# Editing a minibinder against a nucleotidyl transferase domain

The target is a polymerase nucleotidyl transferase domain-containing protein from Desulfobacterales.

Target sequence: MQKELTYKDIIDSLKTEKDFLCSKYGVIEIGLFGSYVSGTPNKDSDIDLLIEFKEPRFEYIAGLTIYLEKKFNKNIEIIRKSKNIKNRFIQAIENQVIYV

Starting binder: ELRYRRADGGLELRARRVSPDIAELEVVAPSRRIARVLEDDLGEVFDSLIREEGPDAVTLRLRSDRPFPPVAADNIDRAVRAVRDFILALLRAQ

Predicted complex (target, then binder):
């Protein structure tokens, strides 16, 4: 039986791969939020990521989602950090986001 | 406290032509307000976006001519669903 995935496991893995994710998918910044940070995650919990891209492309977003789903064996939800997202959502999660 | 929920009502994604090297998609937005939110972000992530206003919906025609990364190119149907999920998350973040 595998241990439950923790937010530290996710953060450490993403730190290790940050250069690869930047090169392959254009990732500049990754933050973890949601149940892994603020709650008690279980094996069915989604991994919620706040991501900034240097050149946002839908192909990269799709590829990144699939890559990380395979890596963590978890459903991945990506919220793109952009100037068009209203501050209310970002402010609501900002104090819980852990950046890689 | 519930701030946002994932919403699936009224929004439709149509994959007109999707292959490892090209994507032609339509997003059917149920209102001008939703279409405007989507235009601002999707216009940055696709090569082109054409807006078509209809009586009950706004259609955004999206095109990109860049290759998918291999992990997505090997499963185009999953890649299209990932884009749908991204669009829905964008709306939830409003």

All structures and outcomes here are computed predictions, not laboratory measurements.

Round 1. Problem: What does E44P do in the binder's first helix? Solution: It ranks worse than the starting design, which remains the parent. Binder E44 forms a salt bridge with target R80, whereas the variant cannot be placed reliably on the target. Proline removes the charge and may also disturb the helix.

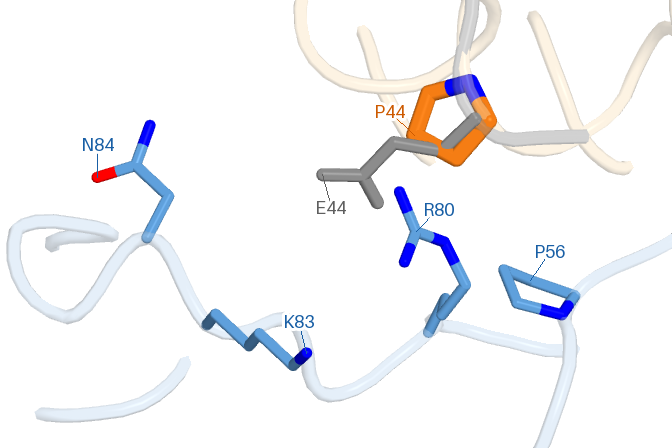
E44P near target P56, R80 and N84, with the old side chain gray, the new one orange and target residues blue. Each close-up shows one of several predicted models, with close polar atoms joined by dashes; a bond that most other predictions lack is treated as absent in the text.

Round 2. Problem: How does P67L, in a binder loop, fare? Solution: The variant is a poorer predicted binder. The proline only grazes target E59, yet with leucine the binding arrangement becomes uncertain. Proline's rigidity may help shape this loop.

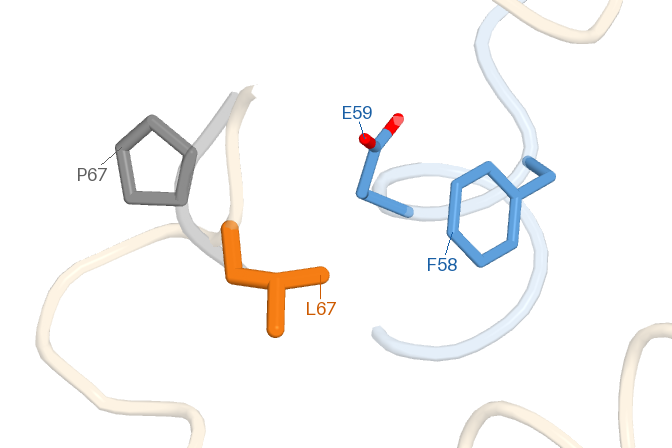
P67L near target F58 and E59, overlaid on the parent's pose.

Round 3. Problem: What follows from R92Y in the binder's third helix? Solution: The design ranks far worse. Binder R92 pairs with target E77, a salt bridge that tyrosine cannot make. No dependable pose emerges, so it is unclear whether the lost charge or the added ring is responsible.

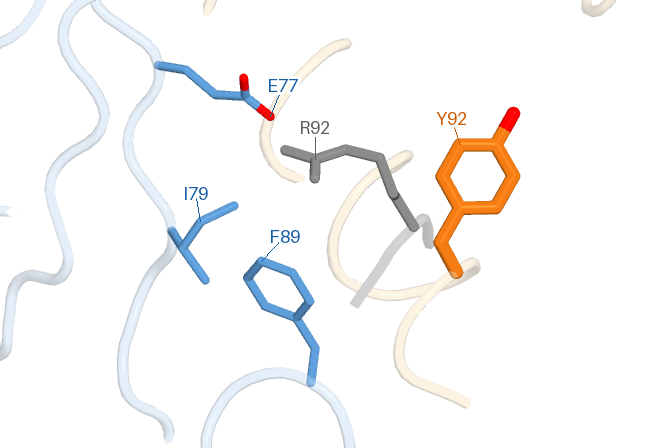
R92Y beside target E77, I79 and F89.

Round 4. Problem: How does V83F, also in the third helix, compare with the parent? Solution: It is a better predicted binder and becomes the parent. Both side chains rest against target F58, but the larger ring plausibly encloses it more fully. Binder L25 now reaches target F58 as binder S64 leaves it, and binder V45 trades target P56 for I61.

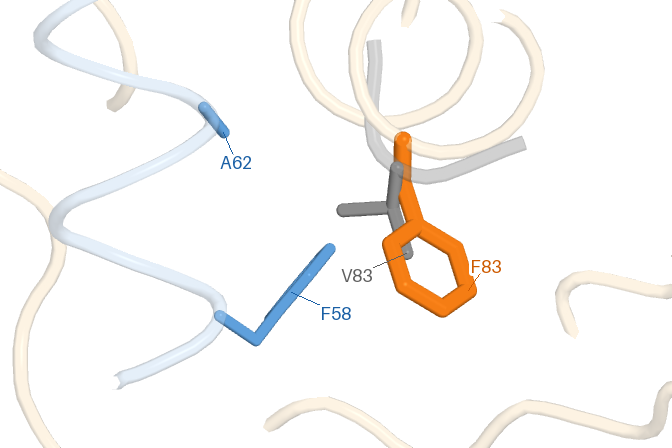
V83F beside target F58 and A62.

Round 5. Problem: What happens with F68D in a binder loop? Solution: It ranks worse. The phenylalanine lies against target F58 and E59, while aspartate keeps no lasting contact. Binder P69 also loses target Y25, and binder V71 shifts from target G63 and I66 to E59. A small acid seems a poor substitute for a ring covering this surface.

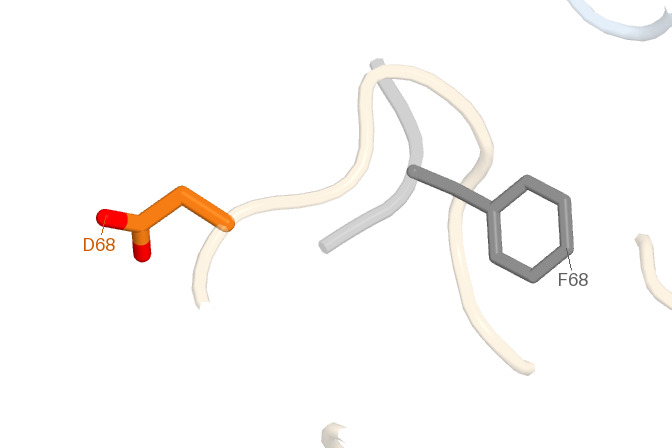
F68D, with the parent overlaid on the variant's pose.

Round 6. Problem: What does adding a hydroxyl through F86Y do in the third helix? Solution: The design ranks better, and the edit is carried forward. The ring still sits against target I61 and R80, and the residue gains a hydrogen bond to R80. The likely benefit is a polar contact added without sacrificing packing.

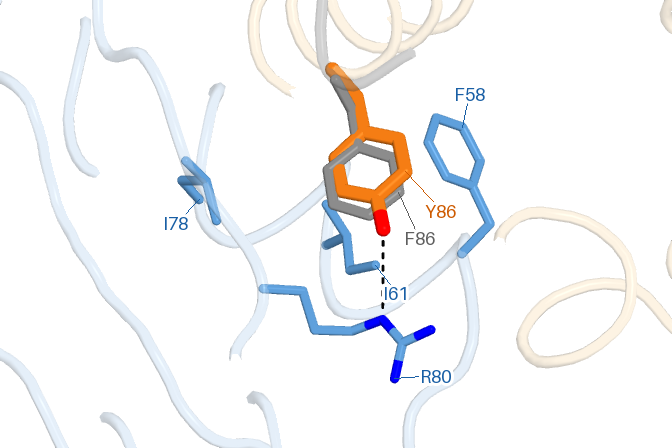
F86Y among target F58, I61, I78 and R80.

Round 7. Problem: What comes of combining E44W and V45M in the first helix with R78V in the third? Solution: The result is a far poorer predicted binder. Binder W44 gives up the salt bridge to target R80 and only brushes the surface. Binder M45 keeps the backbone hydrogen bond to target F58 and reaches P56 and R80, while binder V78 still meets target I66. The lost bridge may matter, but no edit is isolated.

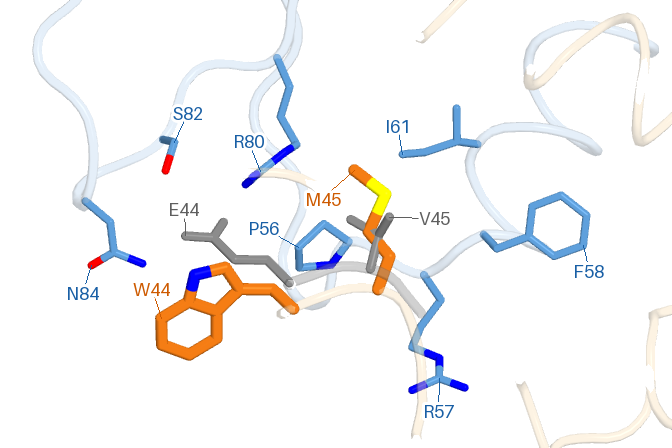
V45M and E44W near target P56, R57, F58, I61 and R80.

Round 8. Problem: Where does Y86I, in the third helix, leave the design? Solution: It ranks far worse than the parent. Isoleucine still touches target I61 but loses both the packing and the hydrogen bond with R80. Binder A82 also loses target A62. Hydrophobic character alone appears insufficient without the ring's reach.

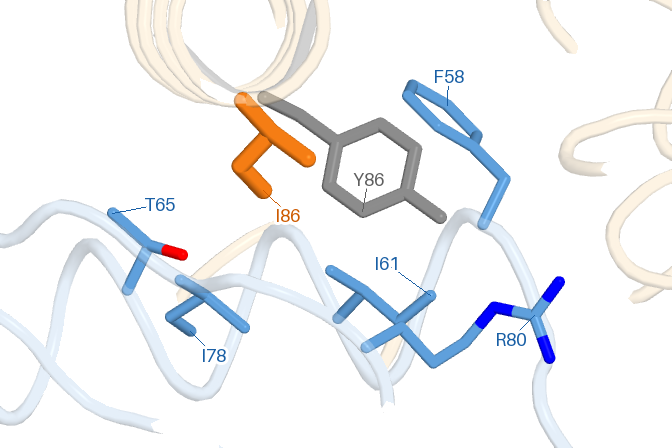
Y86I among target F58, I61, T65, I78 and R80.

Round 9. Problem: How do V45I in the first helix and R78E and F83L in the third fare together? Solution: The ranking is about level, and the parent stays. Binder I45 adds contacts with target P56 and R80, binder E78 retains target I66, and binder L83 retains target F58. A salt bridge also forms between binder R81 and target E69. The edits could each be neutral, or gains and losses could cancel.

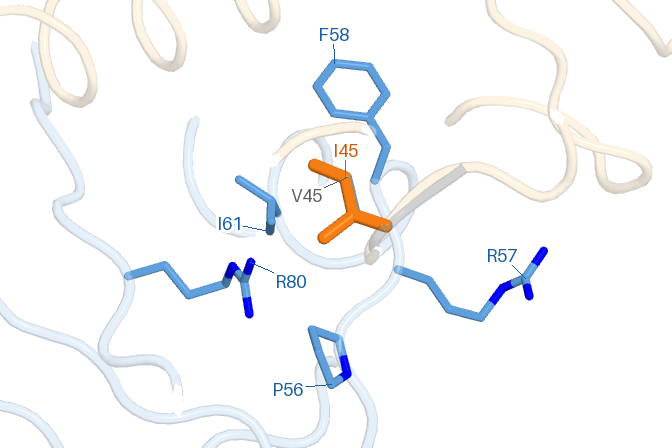
V45I among target P56, R57, F58, I61 and R80.

Round 10. Problem: What is the effect of L25E in the third strand, V71M in the second helix and A79I in the third helix? Solution: Together they rank far worse. In the parent, binder L25 meets target F58, binder V71 meets target G63, and binder A79 skims target F58 and I66. The variant has no trustworthy placement. Burying a charge beside the target's ring could be costly, as could crowding from the larger side chains.

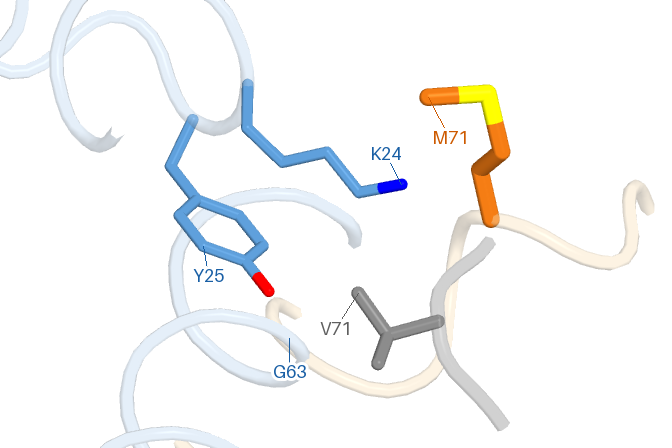
V71M near target K24, Y25 and G63, overlaid on the parent's pose.

Round 11. Problem: What does A72L do in the second helix? Solution: Predicted binding is essentially unchanged, and the edit is not kept. Alanine hardly reaches target I66, whereas leucine settles against target E59 and A62. However, binder F68 loses target E59, so one contact may simply replace another.

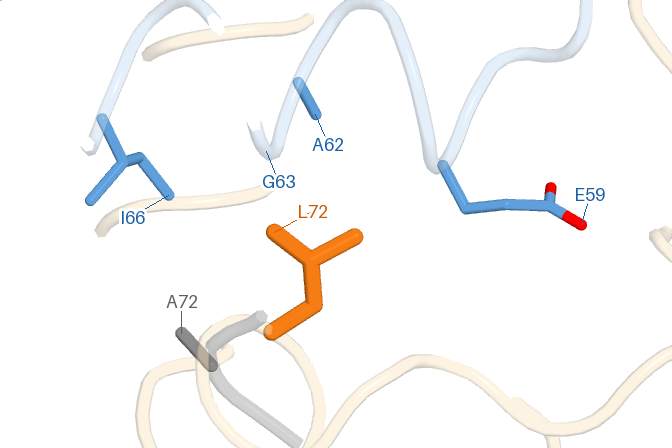
A72L near target E59, A62, G63 and I66.

Round 12. Problem: How does the design respond to E44Y in the first helix, D47F in the fourth strand and P67H in a loop? Solution: It becomes a much poorer predicted binder. The salt bridges from binder E44 to target R80 and from binder D47 to target R57 vanish, and neither ring finds a firm contact. Binder H67, like the proline, only grazes target E59. Target R57 gains a bridge to binder D65 but loses its hydrogen bond to binder S64. Removing the acids is a plausible cause, though the edits are not separated.

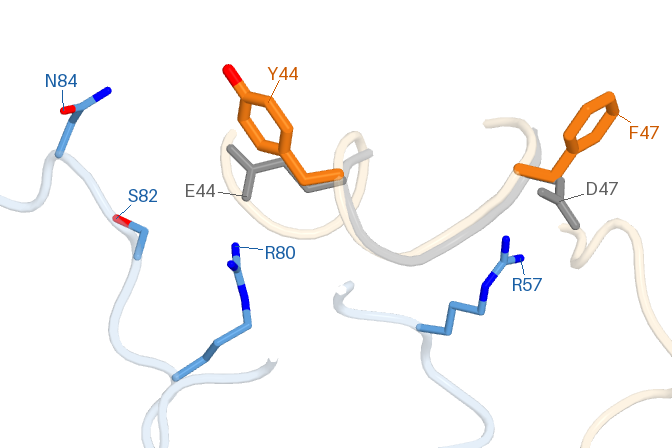
E44Y and D47F near target R57, R80, S82 and N84.

Round 13. Problem: What about S64Y in the binder's fifth strand? Solution: This variant ranks worse. Serine hydrogen-bonds to target R57 and E59, while tyrosine keeps only the E59 bond and leans on target F58 and E59. Target E59 also gains a salt bridge with binder R66 but loses binder F68. The bulky ring may upset an arrangement that suits serine.

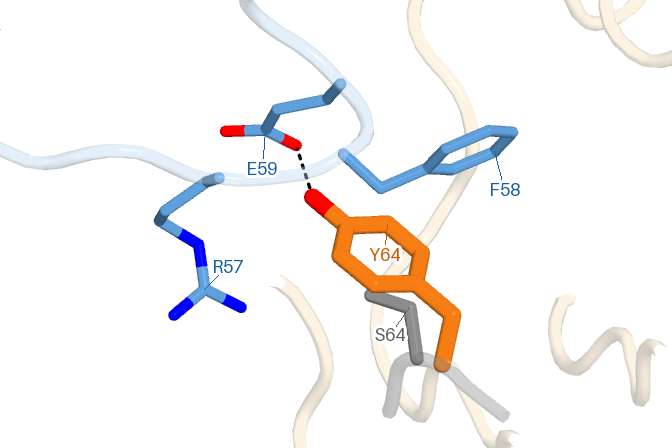
S64Y beside target R57, F58 and E59.

Round 14. Problem: How does Y86V fare in the third helix? Solution: It is a far poorer predicted binder. Tyrosine spans target I61 and R80 and hydrogen-bonds to the latter, but valine scarcely reaches target I61 and I78. As with isoleucine, a short, branched side chain seems unable to fill the ring's place.

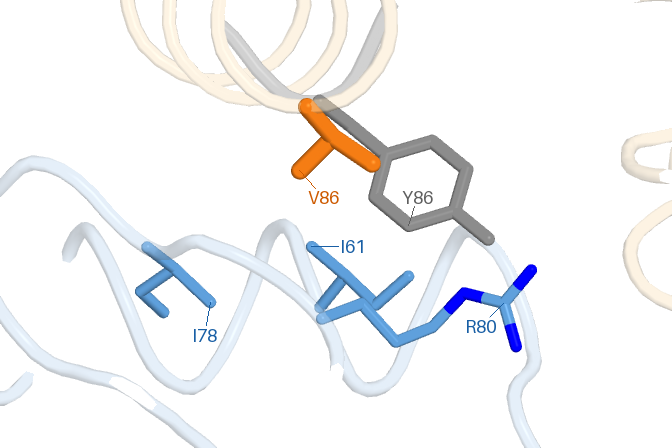
Y86V near target I61, I78 and R80, with the parent overlaid on the variant's pose.

Round 15. Problem: What results from V45D in the first helix, D47E in the fourth strand and S64K in the fifth? Solution: The combination ranks worse. Binder D45 bridges to target R80, but binder E44 stops doing so. Binder E47 loses the bridge to target R57, and binder K64 replaces serine's hydrogen bonds with a bridge to target E59. The new charge pairs apparently fail to repay what is lost, although no single edit can be blamed.

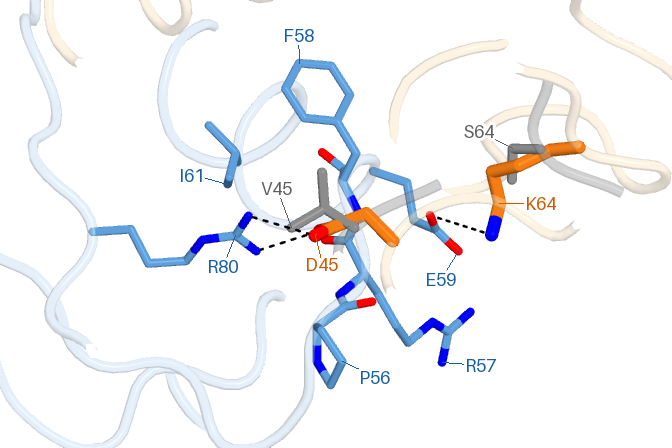
V45D and S64K near target R57, F58, E59 and R80.

Round 16. Problem: What happens when V45I in the first helix joins R78E and R92H in the third? Solution: The design ranks better, and all three edits pass into the new parent. Binder I45 gains target P56 and R80 but loses its packing and backbone hydrogen bond with target F58. Binder E78 stays against target I66, close to the like-charged E69, which gains a bridge to binder R81. Binder H92 loses the bridge to target E77. These mixed changes do not clearly explain the gain. Round 9 shares V45I and R78E, so the difference from that round lies in keeping F83, adding H92, or both.

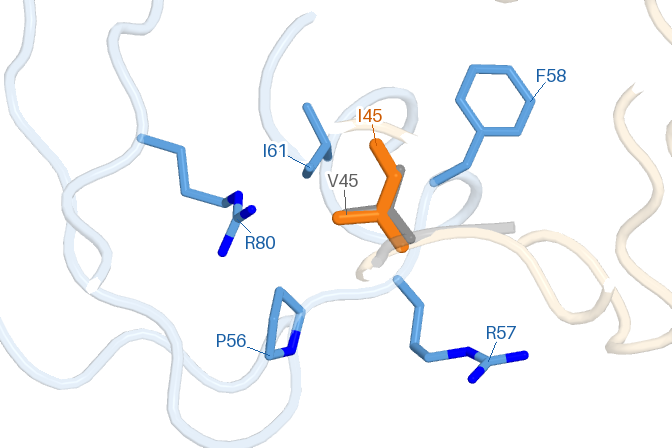
V45I beside target P56, R57, F58, I61 and R80.

Round 17. Problem: How does the loop edit F68W compare with this parent? Solution: It ranks about the same and is not adopted. Tryptophan keeps phenylalanine's contact with target F58 but not with E59. Given the result with aspartate, an aromatic ring against target F58 may be what this position needs.

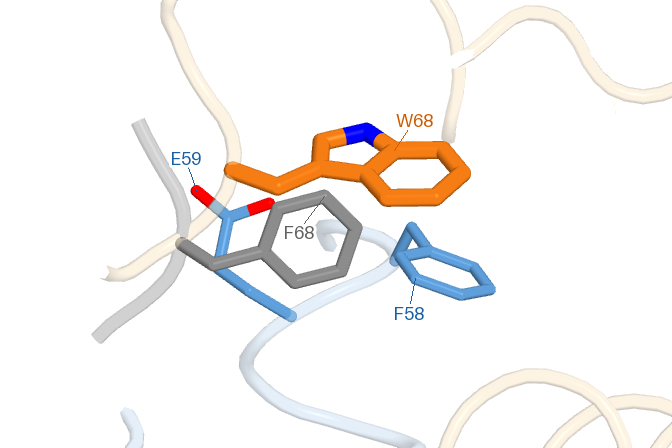
F68W near target F58 and E59, with the parent overlaid on the variant's pose.

Round 18. Problem: What do I45V in the first helix and A82N and A93Y in the third do together? Solution: They give a far poorer predicted binder. Binder V45 regains the backbone hydrogen bond to target F58, and binder Y93 keeps target F89 while adding I79 and a hydrogen bond to E77. Binder N82 keeps target T65 but loses A62, and the bridge from binder R81 to target E69 disappears. Asparagine may fit badly where alanine sits closely, but that edit is not tested alone.

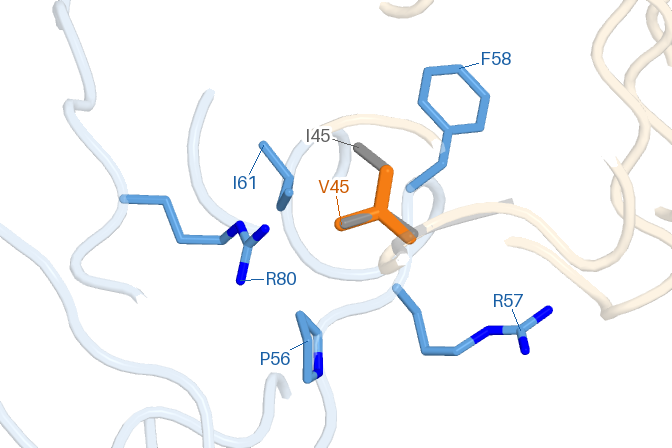
I45V among target P56, R57, F58, I61 and R80.

Round 19. Problem: What does N75Q do in a binder loop? Solution: The ranking hardly moves, so the parent is retained. Neither amide holds a consistent contact with the target, which probably explains why the extra length matters little.

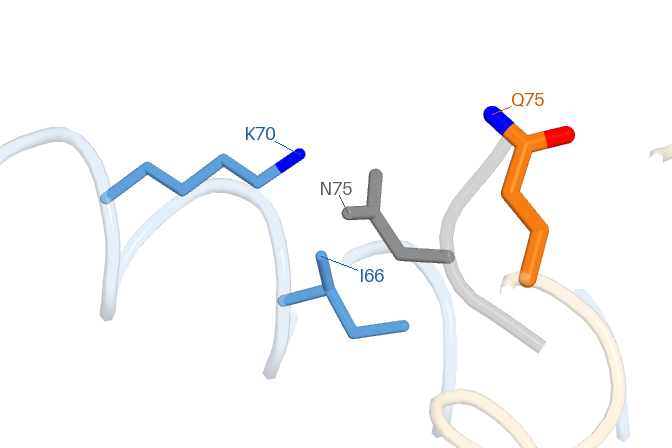
N75Q with target I66 and K70.

The best design overall comes from round 16. It carries V45I, R78E, V83F, F86Y and R92H, ranks far better than the start, and has a confidently predicted interface.

Final binder: ELRYRRADGGLELRARRVSPDIAELEVVAPSRRIARVLEDDLGEIFDSLIREEGPDAVTLRLRSDRPFPPVAADNIDEAVRAFRDYILALLHAQ

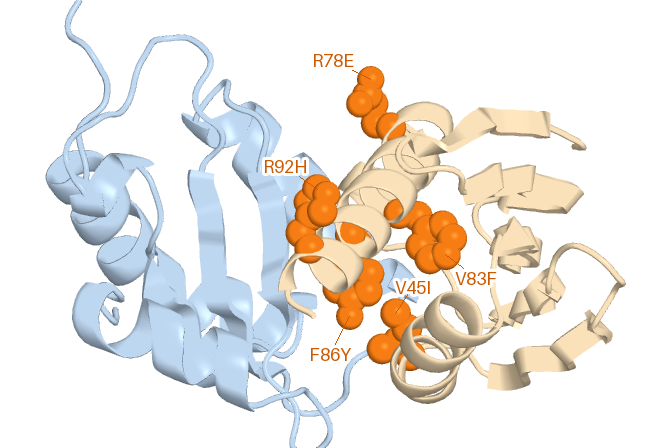
The final complex, with the target pale blue, the binder pale orange and side chains that differ from the start as orange spheres.

Against this target, the predictions favor a hydrophobic enclosure for target F58, built from binder L25, F46, F68 and F83. Phenylalanine outranks valine at binder position 83, and position 68 accepts either phenylalanine or tryptophan. Binder position 86 calls for a ring against target I61 and R80, preferably tyrosine with its hydrogen bond. The leading designs also have valine or isoleucine at position 45 and a small alanine at 82, facing target A62 and T65.

Around this core, the favored designs pair binder D41 and E44 with target R80, binder D47 with target R57, and, in the best design, binder R81 with target E69. In the binder, the predictions disfavor proline at 44, tyrosine at 64 or 92, leucine at 67, aspartate at 68, and isoleucine or valine at 86. Combined edits also suggest, less directly, avoiding a charge at 25 or 45 and aromatic replacements for the acids at 44 and 47.